# Mutating a minibinder against a probable nicotinate-nucleotide adenylyltransferase

Target, from a Planctomycetota bacterium: MRIALFGGSFDPPHLGHVYAALHAYVVGDVDEVWVLPVAHHPYGKALSPFQQRWELARAAFGELPGVRLSDAEQDNLQGHTITLIESLMDRHPGTTWVLVGGSDTEADLINWHRGPELTKLVEVHAVPRRGYDDHPAALPELSSTLIRQYIAAGNSIHGLVPREVERLIANHRWYQLAAS

Starting binder, 69 residues: MKEEEELEELKERELKEINNIHEEMKKILRKRSDKFNEETLEKMEKIFREVHEAFSDLIEEYYDEEEKR

The two are predicted to dock like this:
Amino acid sequence: MRIALFGGSFDPPHLGHVYAALHAYVVGDVDEVWVLPVAHHPYGKALSPFQQRWELARAAFGELPGVRLSDAEQDNLQGHTITLIESLMDRHPGTTWVLVGGSDTEADLINWHRGPELTKLVEVHAVPRRGYDDHPAALPELSSTLIRQYIAAGNSIHGLVPREVERLIANHRWYQLAAS
Amino acid sequence: MKEEEELEELKERELKEINNIHEEMKKILRKRSDKFNEETLEKMEKIFREVHEAFSDLIEEYYDEEEKR
């Protein structure tokens, strides 16, 4: 059995993420794609509450064929991918685990926490994103950070995220300027 | 060569790249009738088309705004 793992903050998820999940399902020849919102960033980066990112991920991925959400990262307190993989291997012996990422992910994997060991445990499915992420400044990069900046500035995010994600963000007023 | 001509060339190149990516995905998906039933294939084709249209619109909107400057 071959399972693709698509981890991320999804804060919020966007159309690039939807494409990546389906690309892995179709091109990566996997049986399932598991979308895993991270519980904590390994370097302490601030994240919106897990439940918020979970609801957004459900709205973005929940109706995609072959794609399911998994909360397996919820107990991964340090946020290291190898810890998740070791836990999954113990619970699912004989499964081939395929990490979903961009071309940079495959090249950078060895630098992650226990990276040399991790590279021996997983395959990598690279999703091409050059038309949007790698172009010079002539086209804005699509990222969750950019989307959060647009919302904070009062700009529309229509066409950057799935419609259901856009509706949830608007209904809950998520990512608007904090009244701290 | 004028700035408008350069912007139009960049726009055309980016739209062509997005179209090529989309056409490649359609070909791959159509070969997967061995794995996916027709309902699943149609659902995925619809989603890929929606993603492609959204990114094409973003590219066009970006360059339309740059031409106004």

The site on this probable nicotinate-nucleotide adenylyltransferase is largely hydrophobic. A target helix presents Tyr19, Leu22, Val26 and Val27 to the binder's two helices. On one side, target Asp29 pairs with positive side chains in the binder's connecting loop. On the other, target Leu139, Pro140, Leu142 and Leu160 meet the far end of the binder's second helix.

Every structure and binding outcome here comes from computation rather than experiment. Each trial mutates the best binder so far, called the reference, and is compared with it.

## Trial 1: p.Glu14Phe, p.Ile47Leu, p.Val51Met

With these mutations, the modelled complex appears far less stable than the reference. In the starting binder, Glu14, Ile47 and Val51 rest on target Leu139, Leu22 and Tyr19, respectively. The variant cannot be placed reliably on the target, so its contacts offer no explanation.

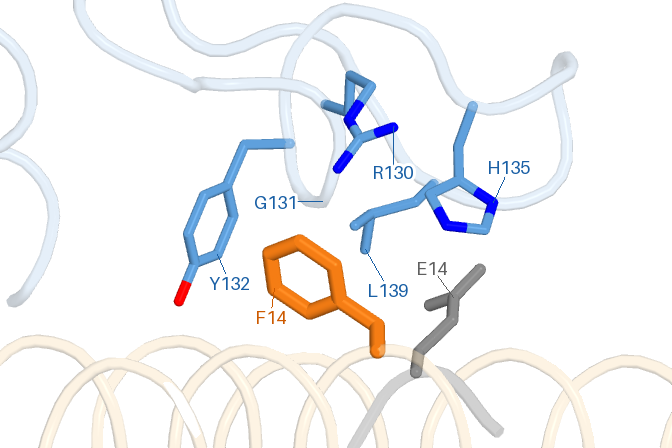
Binder p.Glu14Phe is laid onto the reference pose near target Arg130 and Leu139, with the old side chain gray, the new one orange and target residues blue. The close-ups each come from a single predicted structure, whose polar contacts are dashed; the description keeps to bonds found in a majority of the models.

## Trial 2: p.Ile18Leu, p.Phe36Tyr, p.Phe55Leu, p.Ile59Leu

For this set, predicted binding goes down. Binder Phe55 lies against target Gly16, Tyr132 and Leu142, and binder Ile59 against target Leu139, but neither replacement leucine holds a steady contact. Binder position 36 keeps target Tyr25, while position 18 has no regular partner before or after. Lost packing along the second helix is a plausible cause.

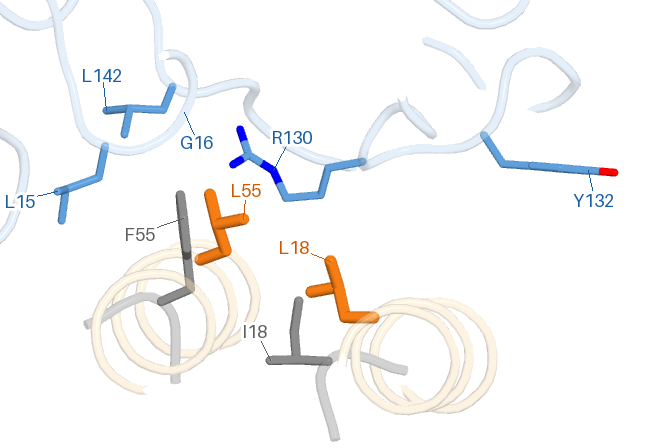
Binder p.Phe55Leu and p.Ile18Leu are shown with target Gly16, Tyr132 and Leu142.

## Trial 3: p.Lys35Asn, p.Ile47Lys, p.Ile59Val

The predicted affinity of this variant comes out far behind the reference. No dependable pose emerges, leaving only the old contacts to reason from. Asparagine cannot reproduce the salt bridge from binder Lys35 to target Asp29, and lysine at binder position 47 would bring a charge to hydrophobic target Leu22.

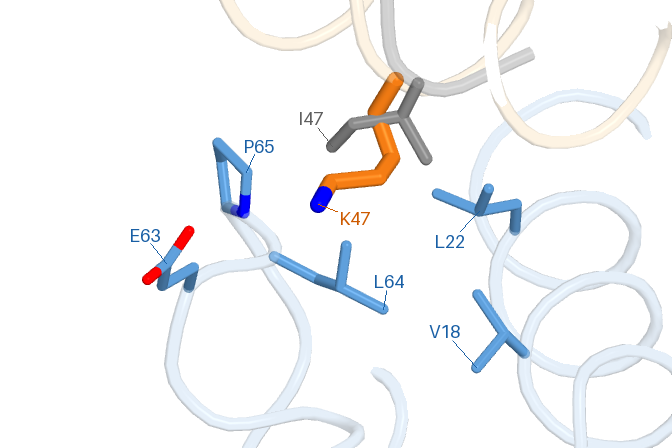
Binder p.Ile47Lys is shown with target Leu22, Glu63 and Pro65.

## Trial 4: p.Ile28Val, p.Lys43Glu, p.Phe48Tyr

Carrying these mutations, the complex is predicted to be much less stable than the reference, and its geometry is uncertain. Binder Phe48 sits against target Tyr19, Leu22 and Val26, where an added hydroxyl might be buried without a partner. Glutamate at binder position 43 also lacks the donor that lysine offers the backbone of target Glu63.

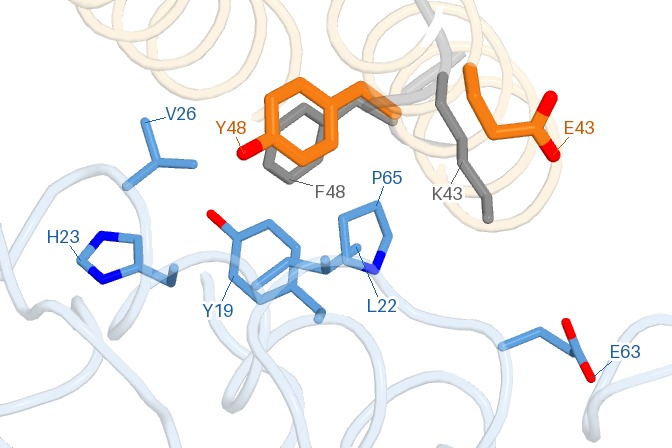
Binder p.Phe48Tyr and p.Lys43Glu appear with target Tyr19, Leu22, Val26 and Glu63.

## Trial 5: p.Met25Tyr, p.Thr40Phe, p.Ile59Val

Here computed binding drops sharply. Binder Met25 fits among target Tyr19, His23, Val26 and Val27, and binder Thr40 touches target Pro65. Rigid rings may be too bulky for these spaces, although the variant gives no trustworthy pose in which to check.

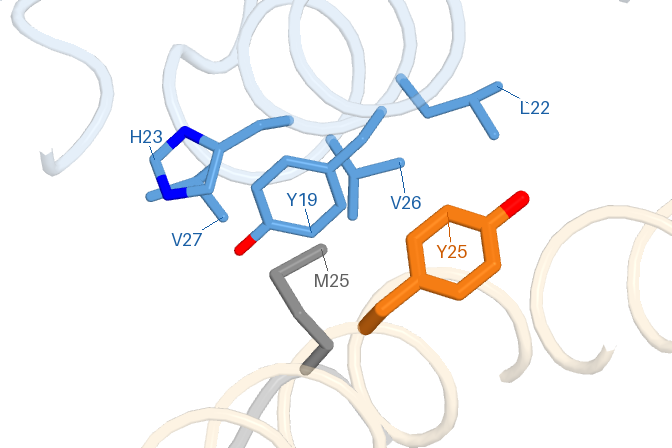
Binder p.Met25Tyr appears with target Tyr19, His23, Val26 and Val27.

## Trial 6: p.Glu14Asp, p.Phe48Lys, p.Phe55Tyr, p.Leu58Ile

Set against the reference, this variant falls far behind in expected affinity. Binder Lys48 loses the phenylalanine's contacts with target Tyr19, Leu22 and Val26, and binder Tyr55 retains only target Leu142. A salt bridge forms from binder Asp14 to target Arg130, while that from binder Arg32 to target Asp29 disappears. The lost aromatic packing probably outweighs any gain.

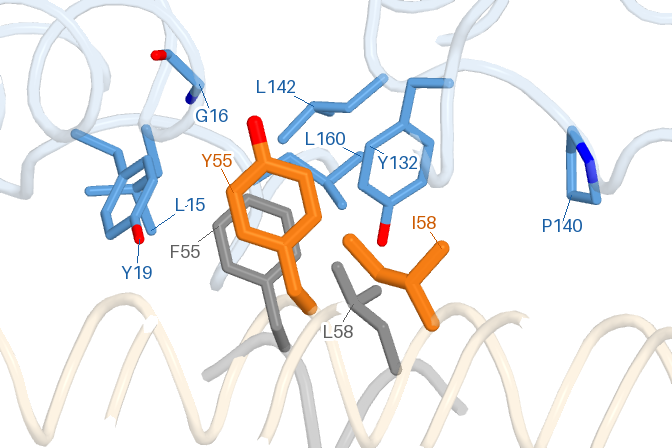
Binder p.Phe55Tyr and p.Leu58Ile are drawn with target Tyr132, Leu142 and Leu160.

## Trial 7: p.Arg32Glu, p.Val51Ile

With this pair, the computed complex appears far less stable than the reference. Binder Arg32 forms a salt bridge with target Asp29 and a hydrogen bond to the backbone of target Val26. Glutamate could replace attraction with repulsion, but the variant's placement is unresolved, and the larger residue at binder position 51 may also contribute.

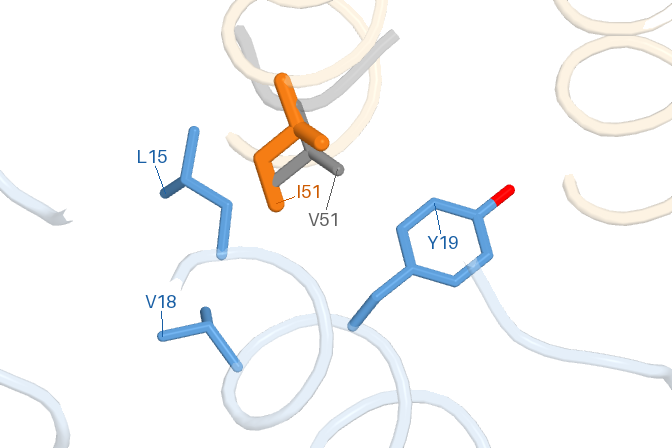
Binder p.Val51Ile is drawn with target Leu15, Val18 and Tyr19.

## Trial 8: p.Val51Lys, p.Tyr62Phe

For this pair, predicted binding goes down steeply, and no reliable arrangement is found. Lysine would put a long, charged side chain where binder Val51 meets target Tyr19. Phenylalanine lacks the hydroxyl with which binder Tyr62 can hydrogen-bond to the backbone of target Ala138.

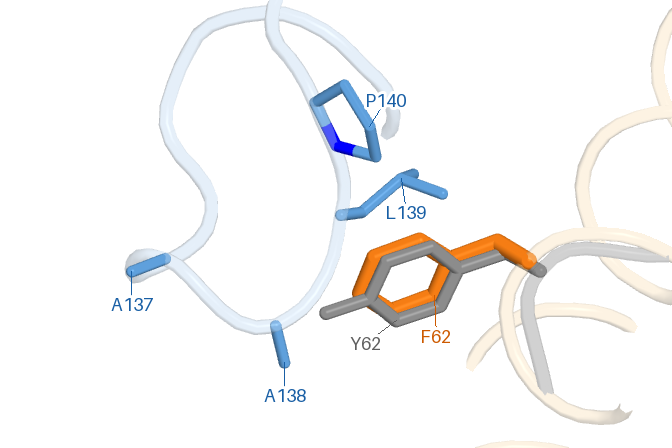
Binder p.Tyr62Phe is laid onto the reference pose beside target Ala138, Leu139 and Pro140.

## Trial 9: p.Ile18Phe, p.Tyr62Phe

The modelled affinity of this variant comes out behind the reference. Binder Phe62 lies against target Ala138, Leu139 and Pro140 without the hydrogen bond, and binder Phe18 finds no lasting partner. Binder Met25 also loses target Val26 and Val27, which may account for some of the decline. This milder loss suggests that p.Tyr62Phe alone does not explain trial 8.

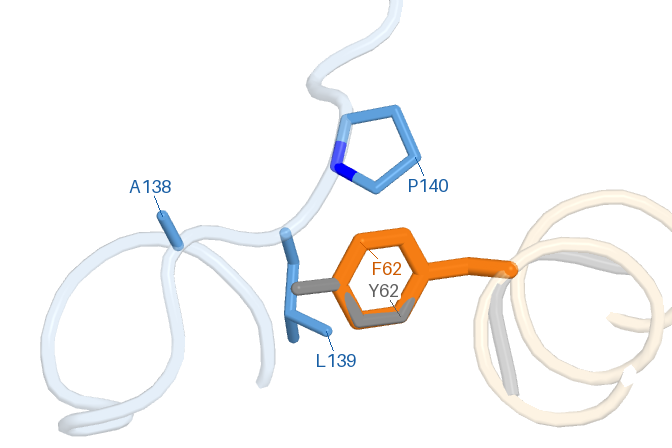
Binder p.Tyr62Phe is shown near target Ala138, Leu139 and Pro140, with the old binder laid onto the new pose.

## Trial 10: p.Glu14Ala, p.Leu29Val

Carrying these shorter side chains, the modelled complex appears less stable than the reference. Binder Ala14 no longer reaches target Leu139, and binder Val29 only grazes target Val26. Binder Met25 again loses target Val26 and Val27, so looser packing is a reasonable explanation.

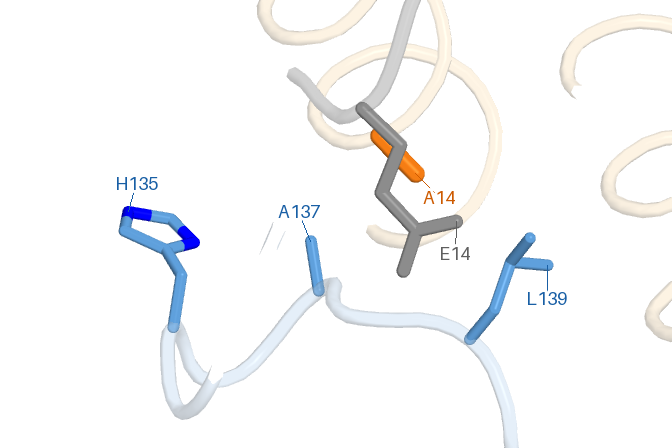
Binder p.Glu14Ala is shown with target His135, Ala137 and Leu139.

## Trial 11: p.Glu14Val, p.Met25Leu, p.Lys35Leu

With this set, expected binding falls greatly, and the pose is too uncertain to read. Binder Leu35 cannot form a salt bridge with target Asp29, and branched leucine at binder position 25 may fit the target helix less well than flexible methionine. The starting binder remains the reference.

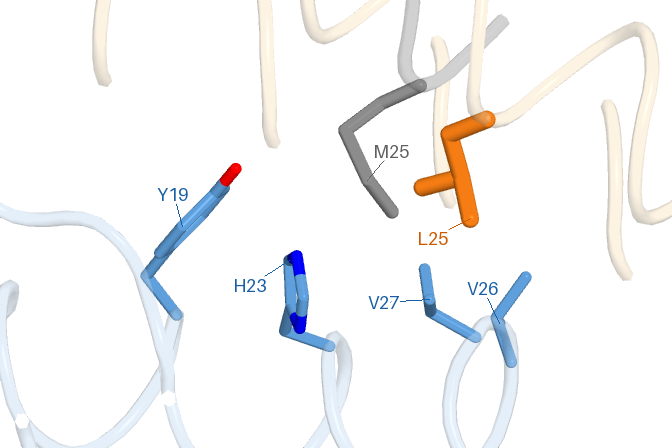
Binder p.Met25Leu is laid onto the reference pose beside target Tyr19, His23, Val26 and Val27.

## Trial 12: p.Leu10Met, p.Ile28Thr

The predicted affinity of this variant comes out ahead of the reference. The contacts do not explain why. Binder position 10 has no steady partner with either residue, and binder Thr28 only brushes target Val26 and Val27, whereas isoleucine packed against the latter. Binder Tyr62 even loses its hydrogen bond to target Ala138. Both mutations are carried forward.

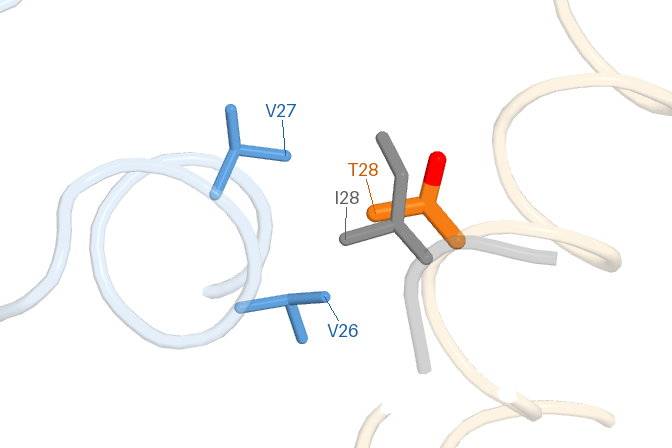
Binder p.Ile28Thr appears with target Val26 and Val27.

## Trial 13: p.Ile21Leu, p.Met44Leu, p.Leu58Phe

With these mutations, the computed complex appears more stable than the new reference. Binder Phe58 keeps target Leu142 and Leu160 and also reaches Leu146, suggesting that a ring fills this leucine patch better. Binder Leu44 adds target Leu22, and binder Leu21 meets target Pro128.

Nearby, binder Phe55 gains target Leu15, Tyr19 and Pro140, while binder Tyr62 releases target Leu139 and Pro140. Broader hydrophobic packing probably underlies the gain, though no single mutation can be credited. All three enter the reference.

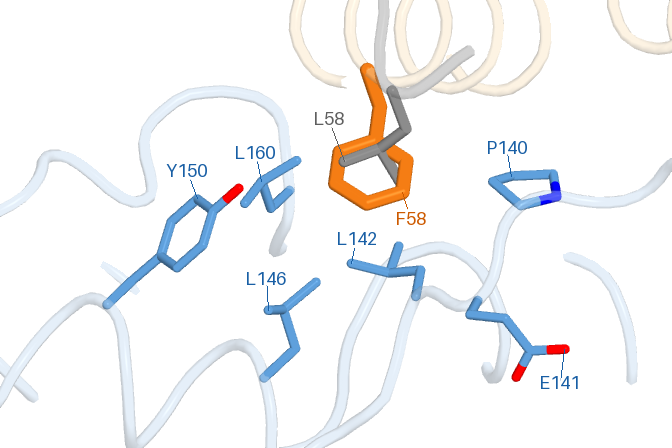
Binder p.Leu58Phe appears with target Leu142, Leu146 and Leu160.

## Trial 14: p.Glu17Gln, p.Glu24Lys, p.Glu50Asp, p.Val51Ala

For this set, predicted binding goes up. Binder Glu17 forms a salt bridge with target Arg130, whereas Gln17 hydrogen-bonds to the backbone of target His135 and rests on target Pro136 and Ala138. Its own backbone also bonds to that of Ala138. Unlike a carboxylate, an amide can donate a hydrogen bond, which may suit this loop.

Binder Lys24 gains contact with target Ala137, and binder Asn20 bonds to the backbone of target Pro136. Binder Asp50 has no steady contact, and binder Ala51 only skims target Tyr19. Closer engagement of the target loop is the likely benefit, and all four mutations are kept.

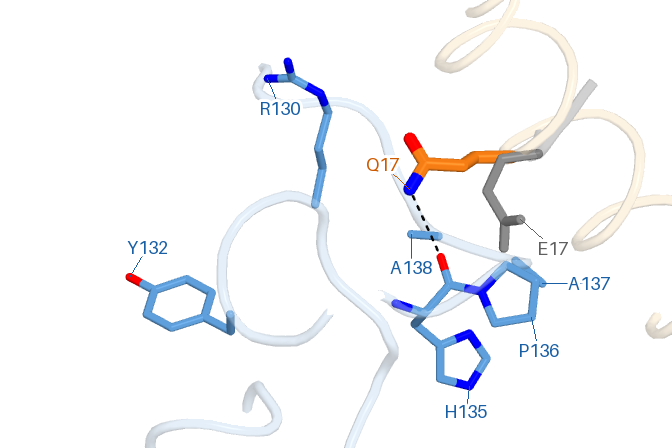
Binder p.Glu17Gln is drawn with target Arg130, His135, Pro136 and Ala138.

## Trial 15: p.Met25Ala, p.Thr40Asp, p.Phe55Leu

Set against the reference, this variant comes out behind in computed affinity. Binder Ala25 scarcely reaches target Tyr19, His23, Val26 and Val27, all covered by methionine, and binder Leu55 gives up target Gly16 and Leu139. Binder Asp40 settles against target Pro65, but this and other new contacts apparently fail to compensate. The mutations are discarded.

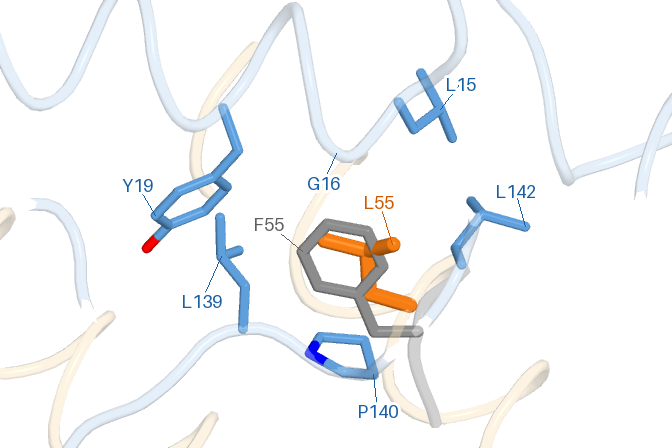
Binder p.Phe55Leu is drawn with target Leu15, Gly16, Tyr19 and Leu139.

## The resulting design

The best design is the trial 14 variant, predicted to bind far better than the start. It carries p.Leu10Met, p.Glu17Gln, p.Ile21Leu, p.Glu24Lys, p.Ile28Thr, p.Met44Leu, p.Glu50Asp, p.Val51Ala and p.Leu58Phe.

Final sequence: MKEEEELEEMKERELKQINNLHEKMKKTLRKRSDKFNEETLEKLEKIFRDAHEAFSDFIEEYYDEEEKR

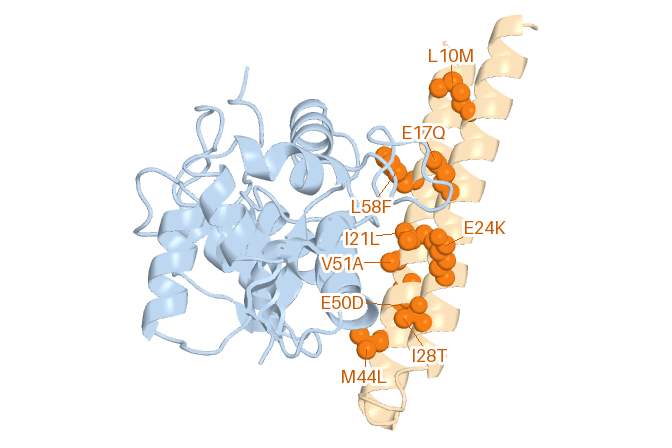
The final complex shows the target in pale blue and the binder in pale orange, with side chains that differ from the start as orange spheres.

## What this target wants from a binder

Because every trial combines mutations, preferences at single positions remain inferences. The predictions favor a hydrophobic centre in which binder Leu21, Met25, Leu29, Leu44, Ile47 and Phe48 cover the target helix from Tyr19 to Val27. Beside it they favor phenylalanines at binder positions 55 and 58, the first against target Leu15, Gly16 and Tyr19, the second against target Leu142, Leu146 and Leu160.

At the edges, they favor polar side chains that engage the target backbone. The amides of binder Gln17 and Asn20 bond to target His135 and Pro136. Binder Arg32 and Lys35 bond to target Val26 and Val30, although their initial salt bridges to target Asp29 are absent from the final model.

The predictions disfavor variants that replace binder Met25, Phe48 or Phe55, even with similar residues, or that remove the positive charge at binder position 32 or 35. They likewise disfavor those with lysine at binder position 47 or 48, or with a side chain larger than valine at position 51.